# Side-chain swaps in a minibinder against a bacterial GrpB family protein

Target, a bacterial GrpB family protein: MAIAGKWFYGSIEHVGSTAVPGMVAKPVIDVMFGVKSLSESKPAIDILVGSGYKYWPYKTEVMHWFCKPSDTYRTHHLHLVPYESPLWQERIKFRQLLRSNNEIATEYATLKRELASAYKEDREAYTEKKWPFIQQAMQSKQC

Starting minibinder: QLSEAELRRRFRDTFFDSDYGYYEATPAESGSLRARGRAAMHELLRLFADRFGEEAVKFLRIQ

Predicted starting complex, target first:
């Protein structure tokens, strides 16, 4: 018998740079899938793994994270995130900000191109150097 | 098994934004990426409906 609706709730969202028109991005689709709680959504892990996703227990206090078809060749990332949790809201807010503010979107694209060129062999530095921009853009509360 | 540091390195950029260290999409490809995002959302909804039953996903919306 199906356990109807206990752990899936809210929305399924296309997030990340591929969800923003014209934004520079590698062609990896990020989907955020709403859940009621991470602990009660654990049965979804087995189903997703059985369907070709690779599960990685990263930041398990805030999400369940998956990629496919493999860790070394990724076409999709899947994020199980509690609906309307801080992480969920931050990802939606940043997506909406990039969609609605062309100046911020252009600055982010320029930054990513510069960082990808400067740190092509240092993924940790690339990620760390993006974060101050993301933080400041989110804190500006631009409309 | 991957080390904690290697796990952090491989997956840090996916915590908030996953577009790490790769080729840029052109404007034409951007439209295709959005369409693929919609397709992925529907495929996931179908997968869960098939495996957990329609009631499991009844109150989940695609946005």
């Amino acid at each position: 018998m199906a356990i109807a609706g206990k752990w899936f709730y809210g929305s399924i969202e296309h997030v990340g740079s591929t969800a923003v028109p014209g934004m520079v991005a590698k062609p990896v689709i990020d989907v955020m899938f709403g859940v009621k709680s991470l602990s009660e959504s654990k049965p979804a892990i087995d189903i997703l793994v059985g369907s070709g996703y690779k599960y990685w227990p990263y930041k398990t206090e805030v999400m369940h994270w998956f990629c496919k078809p493999s860790d070394t060749y990724r076409t999709h990332h899947l994020h199980l995130v509690p609906y309307e949790s801080p992480l969920w809201q931050e990802r939606i807010k940043f997506r909406q900000l990039l969609r609605s503010n062309n100046e911020i979107a252009t600055e982010y694209a320029t930054l990513k191109r510069e960082l990808a060129s400067a740190y092509k062999e240092d993924r940790e530095a690339y990620t760390e150097k993006k974060w101050p921009f993301i933080q400041q853009a989110m804190q500006s509360k631009q409309c | 098994q991957l080390s904690e540091a290697e796990l952090r390195r491989r997956f840090r950029d996916t915590f908030f934004d996953s577009d790490y260290g790769y080729y840029e999409a052109t404007p034409a490809e951007s439209g295709s990426l959005r369409a693929r995002g919609r397709a992925a959302m529907h495929e996931l909804l179908r997968l869960f409906a098939d495996r957990f039953g329609e009631e499991a996903v009844k109150f989940l919306r695609i946005q």

All structures were predicted, and each swap's effect on binding was assessed by computation rather than measured.

## A40Q

The A40Q swap in the binder's second helix was predicted to be tolerated. Alanine had only grazed the target, whereas glutamine met target Val31 and His76 and hydrogen-bonded to Tyr53 and the His77 backbone. Packing lost elsewhere may have offset these additions, and the starting design remained the baseline.

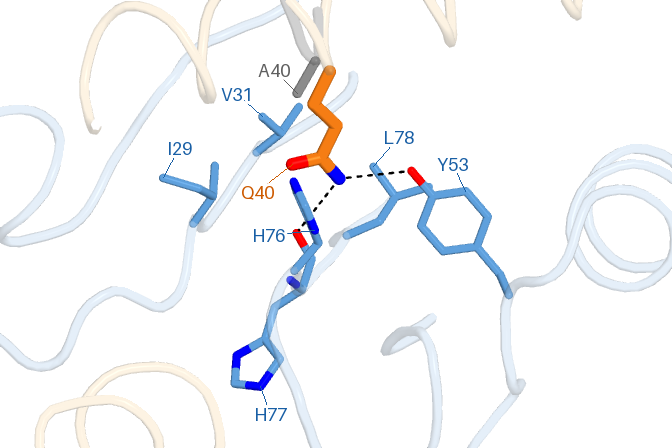
A40Q near target Val31, Tyr53, His76 and His77, with the old side chain gray, the new one orange and target residues blue. Here and below, any dashes link polar atoms that lie close in one sampled model; only those that persist from model to model count as bonds in the text.

## Q63N

The calculation favored Q63N, which became the baseline. Glutamine, ending the binder's C-terminal strand, had paired backbone to backbone with target Ile12. Asparagine gave up contact with target Ser11 but extended the pairing to His14 and hydrogen-bonded to Glu13. The shorter side chain probably let the two strands align more fully.

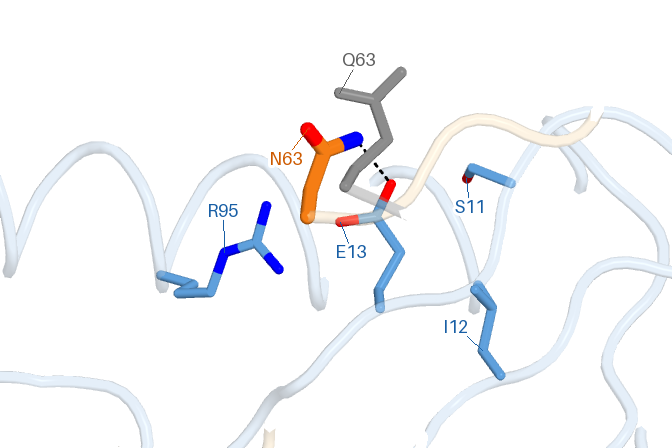
Q63N beside target Ser11, Ile12 and Glu13.

## L44W

L44W was predicted to be damaging and was discarded. Leucine, in the second helix, had sat against target Ile12, Val31, Tyr53 and Leu78. Tryptophan added target Phe33, His76 and a hydrogen bond to Tyr53 but lost Ile12, while binder Phe48 lost target Ala44 and Ile47. The bulky indole may have disturbed the helix's seating.

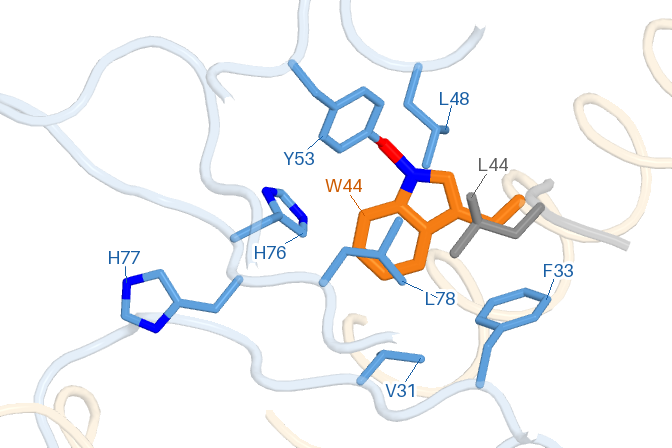
L44W among target Val31, Phe33, Tyr53, His76 and Leu78.

## T26V

The loop swap T26V was predicted to be neutral and was not kept. Threonine had no stable target contact, and valine only brushed target Met23, Val24 and Ala25. Nearby, binder Tyr23 lost its backbone pairing with target Ala25, at no evident net cost.

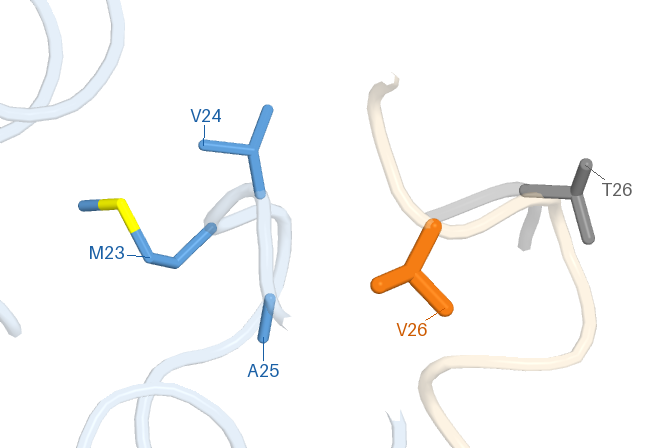
T26V near target Met23, Val24 and Ala25, with the old binder overlaid on the new pose.

## M41R + N63Q

M41R + N63Q brought a predicted loss, leaving the baseline unchanged. In the second helix, arginine retained methionine's contacts with target Ile12, Glu13, His14 and Val31, although it placed a charge beside nonpolar side chains. Gln63 lost the bonds to target His14 and Glu13. Since this reversed an earlier predicted gain, arginine need not have been responsible.

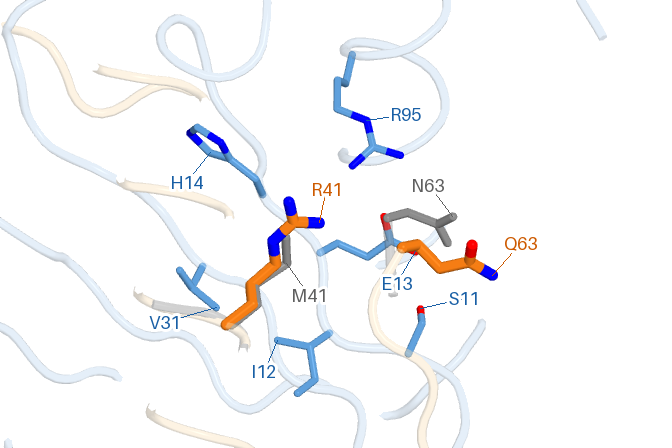
M41R + N63Q along target Ser11, Ile12, Glu13, His14 and Val31.

## R9H + F52Y + L60I

R9H + F52Y + L60I was predicted to be advantageous, and all three swaps entered the baseline. Neither residue at position 9, in the first helix, held a target contact. Tyr52, in the second helix, added target Gly5 to phenylalanine's contacts with Ala4, Trp7 and Ile47. In the following loop, Ile60 kept target Phe8, Tyr9 and Phe33 and exchanged Gly10 for Ser11 and Ile12. A closer fit to this largely hydrophobic patch was plausible, but no swap was isolated.

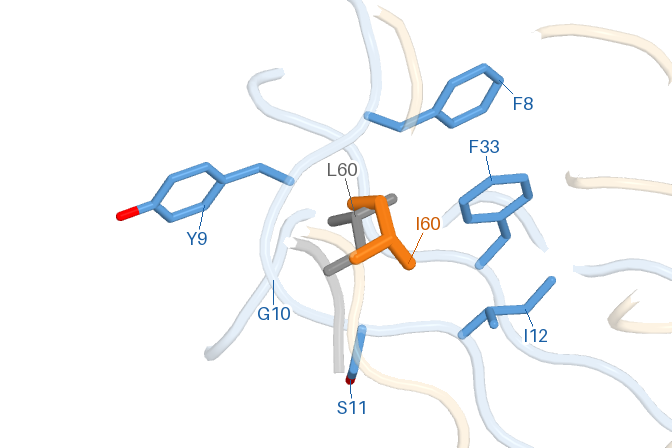
L60I against target Phe8, Tyr9, Ser11, Ile12 and Phe33.

## D13E + L45F

The calculation disfavored D13E + L45F, and it was dropped. The first-helix acid stayed peripheral, shifting its faint contact from target Thr127 to Lys130. Leucine, in the second helix, had nestled against target Ile12 and Phe33, whereas Phe45 only grazed Ile12, and binder Leu44 and Ile60 also lost packing there. The ring may have fitted poorly, though D13E could have contributed.

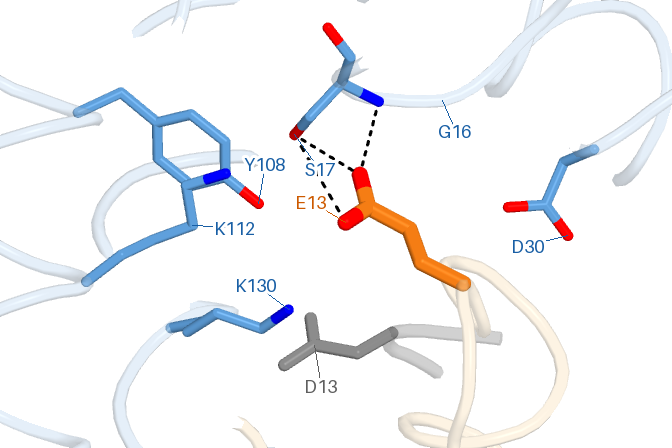
D13E with target Tyr108, Lys112 and Lys130, the old binder overlaid on the new pose.

## M41I

M41I alone made no appreciable predicted difference and was not adopted. Isoleucine reproduced methionine's contacts with target Ile12, Glu13, His14 and Val31, suggesting that a branched aliphatic side chain could serve equally well here.

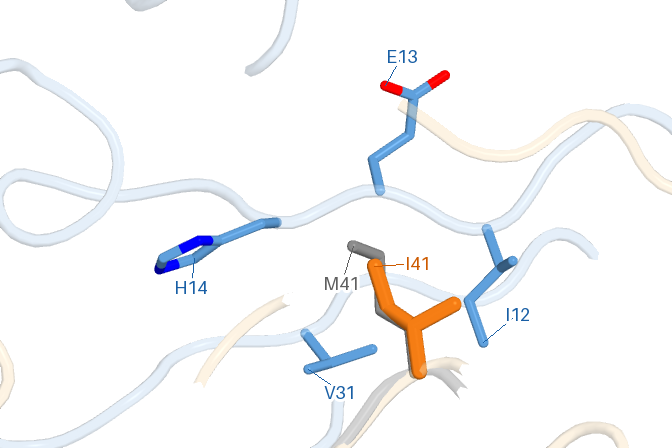
M41I against target Ile12, Glu13, His14 and Val31.

## E29R

The charge reversal E29R, in the second helix, was predicted to be tolerated, and the baseline stood. Glutamate had no lasting target contact and arginine just reached target Pro27, so charge here appeared to matter little.

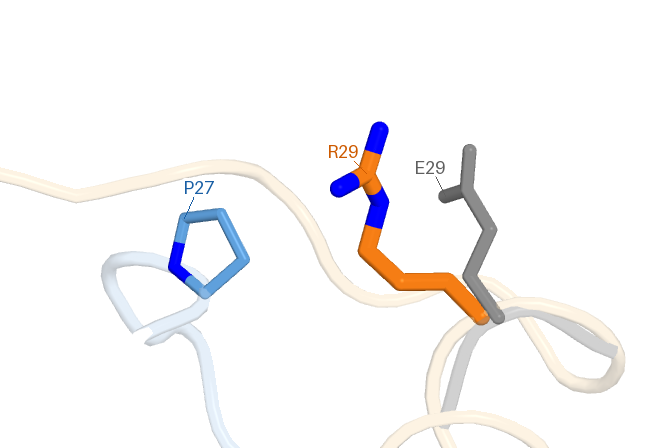
E29R near target Pro27.

## D19E + N63I

D19E + N63I gave neither a predicted gain nor a loss and was set aside. In the central loop, Glu19 kept aspartate's salt bridge to target Lys130 but lost the one to Lys112, along with other contacts. Ile63 lost the hydrogen bond to target Glu13 yet preserved pairing with Ile12 and His14. That backbone pairing may therefore have mattered more than asparagine's amide.

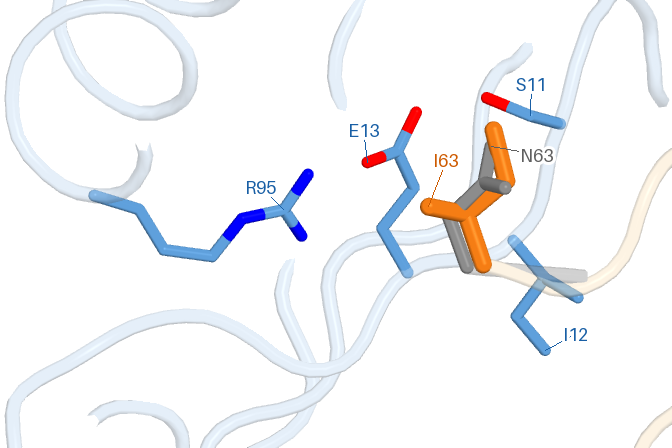
N63I beside target Ser11, Ile12 and Glu13.

## T14G + F15R

The variant T14G + F15R was predicted to be neutral and was not retained. In the first helix, threonine had made only glancing contacts, while phenylalanine had touched target Lys59 and Leu87 and bonded through its backbone to Arg91. Neither replacement engaged the target steadily, suggesting that this stretch contributed little.

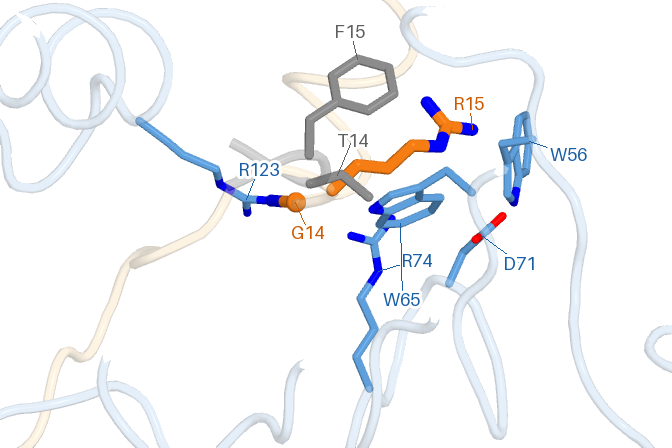
T14G + F15R with target Trp56, Trp65, Asp71, Arg74 and Arg123, the old binder overlaid on the new pose.

## R34L + M41I + R51V

A predicted loss followed R34L + M41I + R51V, all in the second helix, and the variant was discarded. Each position kept its target partners: Ala19 and Pro21 for Leu34, Ile12 through His14 and Val31 for Ile41, and Ile47 for Val51. These contacts did not explain the result, although binder Leu33, Leu45 and Ile60 each lost some packing. M41I had been tolerated alone, pointing toward the other swaps or the combination.

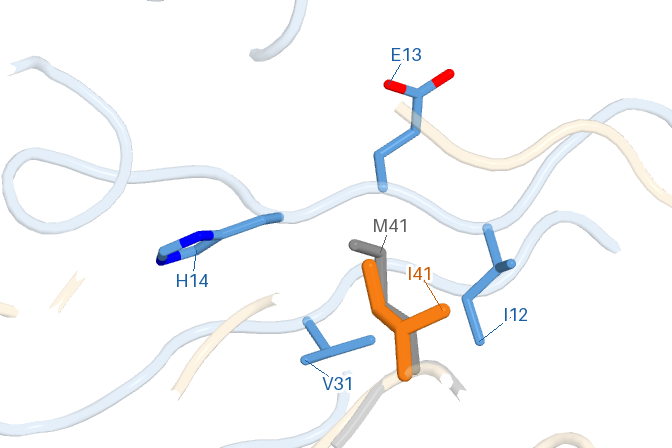
M41I, one swap of this variant, against target Ile12, Glu13, His14 and Val31.

## R10E + L45I + N63H

R10E + L45I + N63H was predicted to be tolerated but did not replace the baseline. Glu10, in the first helix, skimmed target Arg74, where arginine had made no stable contact. Ile45 preserved leucine's fit against target Ile12 and Phe33, unlike the earlier phenylalanine. His63 kept all of asparagine's interactions and added a backbone hydrogen bond to target Arg95.

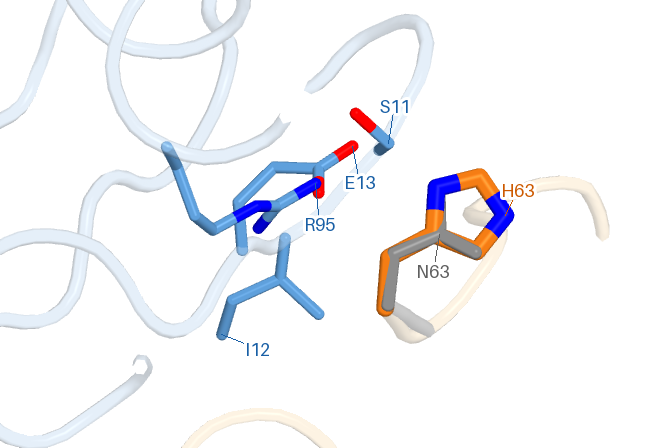
N63H near target Ile12, Glu13 and Arg95.

## R8L + Y52P + A56V

The calculation strongly disfavored R8L + Y52P + A56V, and none was kept. Leu8, in the first helix, lost arginine's faint contact with target Lys59. Val56, in a loop, met target Ile3 instead of grazing Gly5 and Phe8. Pro52 lost tyrosine's entire footprint on target Ala4, Gly5, Trp7 and Ile47. Proline lacks both an aromatic ring and the backbone NH that helices use, making it the likeliest, though unproven, cause.

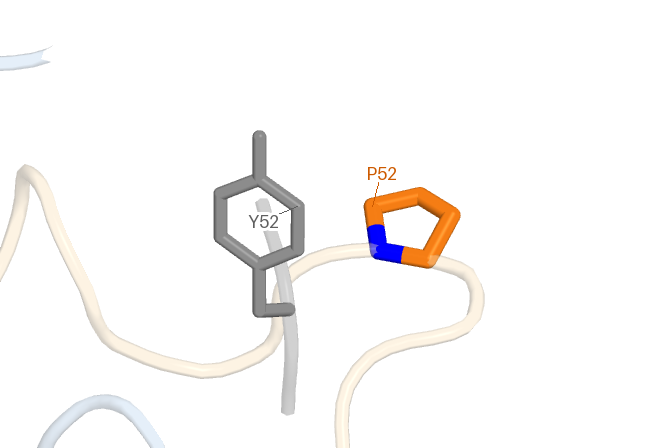
Y52P, with the old binder overlaid on the new pose and no target residue near enough to draw.

## F15L + E24T

F15L + E24T left predicted binding about level, and the baseline was unchanged. Leu15 traded target Lys59 and Leu87 for Tyr58, Met63 and Trp65, keeping the backbone bond to Arg91. In the central loop, Thr24 retained target Val24 but gave up glutamate's salt bridge to Arg113, which was either dispensable or compensated.

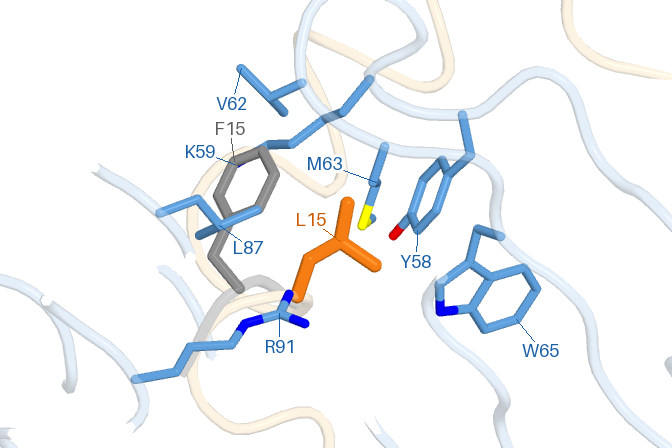
F15L among target Tyr58, Lys59, Met63, Trp65, Leu87 and Arg91.

## H9Y + A56V

H9Y + A56V was predicted to be tolerated and was not carried forward. Position 9 remained without a steady partner, and valine rested on target Gly5, which alanine had only brushed. This made A56V a less likely source of the large predicted loss seen with R8L and Y52P.

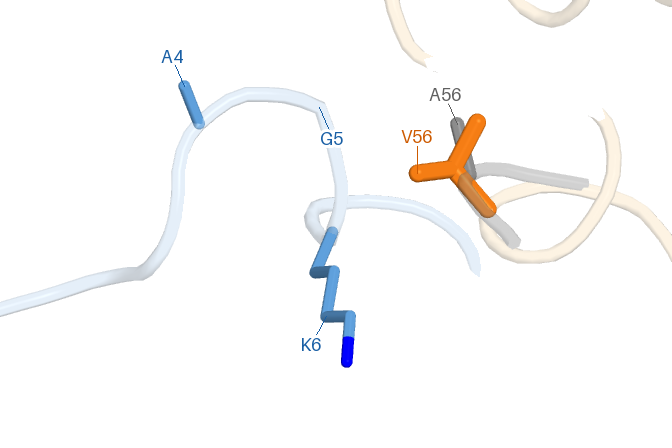
A56V beside target Ala4, Gly5 and Lys6.

## L47V + F48M + R61T

L47V + F48M + R61T was predicted to be damaging, so the baseline stood. In the second helix, Val47 kept target Ser51 but lost Ile47, and Met48 kept target Phe8, Ile47 and Leu48 but lost Trp7 and Ala44. In the strand, Thr61 preserved pairing with target Gly10 and Ile12 but lacked arginine's hydrogen bond to Tyr83. Thinner hydrophobic packing was a plausible cause, though the effects were not separated.

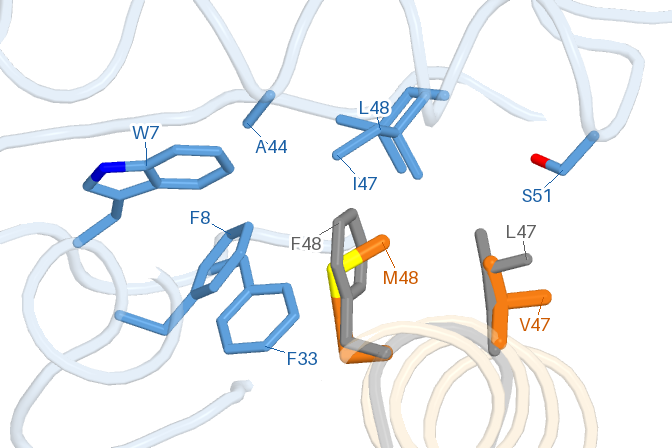
L47V + F48M against target Trp7, Phe8, Ala44, Ile47, Leu48 and Ser51.

## R34L

R34L alone was predicted to be neutral and was not kept. Leucine covered target Ala19 and Pro21 as arginine had, suggesting that nonpolar contact sufficed. The predicted loss with R34L + M41I + R51V thus probably arose from R51V or from the combination.

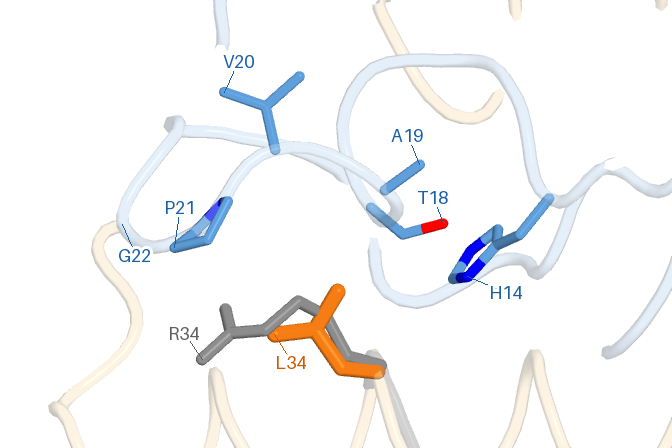
R34L over target Ala19 and Pro21.

## G31A + I62V

G31A + I62V produced a predicted gain and became the baseline. Neither residue at position 31 contacted the target steadily, and Val62, in the strand, touched target Ile12 just as isoleucine had. The contacts offered no explanation. Alanine may have stabilized the second helix relative to glycine, but neither swap was tested alone.

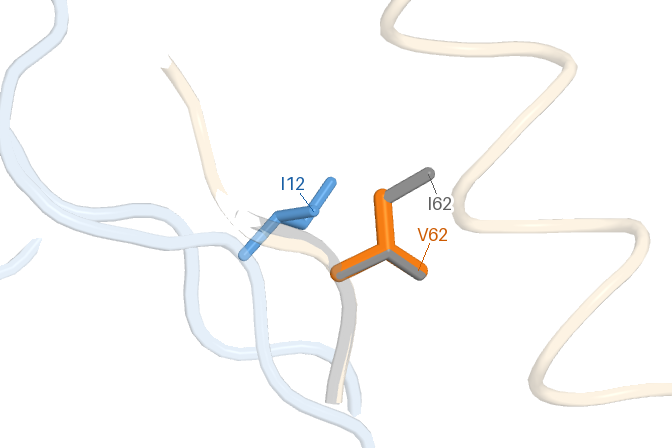
I62V beside target Ile12.

## The final design

The best design overall carried R9H + G31A + F52Y + L60I + I62V + Q63N. It was strongly favored over the starting design by the calculation, and its interface was predicted with confidence.

Final minibinder: QLSEAELRHRFRDTFFDSDYGYYEATPAESASLRARGRAAMHELLRLFADRYGEEAVKFIRVN

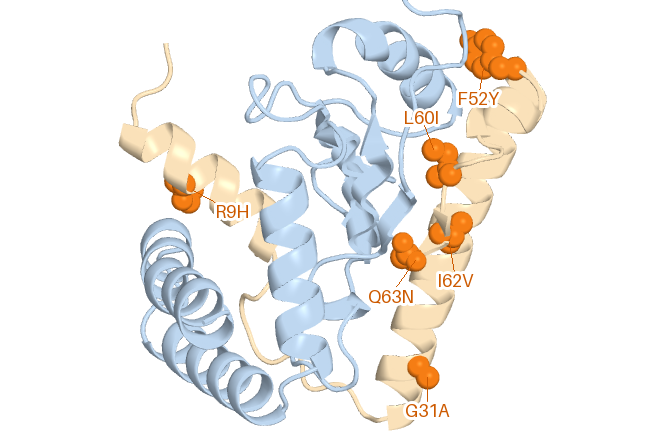
The final complex, with the target pale blue, the binder pale orange and side chains that differ from the start as orange spheres.

## What the predictions favored against this target

The predictions favored a binder strand, at positions 61 to 63, paired with the backbone of target Gly10, Ile12 and His14. Asparagine at 63 was preferred to glutamine, while histidine and isoleucine preserved the pairing in tolerated combinations.

Beside the strand, the modelled interface rested on hydrophobic packing. Medium-sized aliphatic side chains at binder positions 41, 44, 45, 60 and 62 surrounded target Ile12, with several reaching Val31 or Phe33. Binder Phe48 and Tyr52, supported by Leu47, covered the patch around target Trp7, Phe8 and Ile47. The first helix and central loop were more permissive, even where salt bridges were lost.

The clearest swap to avoid was tryptophan at 44, despite its added contacts. Proline at 52, phenylalanine at 45, arginine at 41, valine at 51 and smaller residues at 47, 48 and 61 also warranted caution, although each appeared only within a disfavored combination.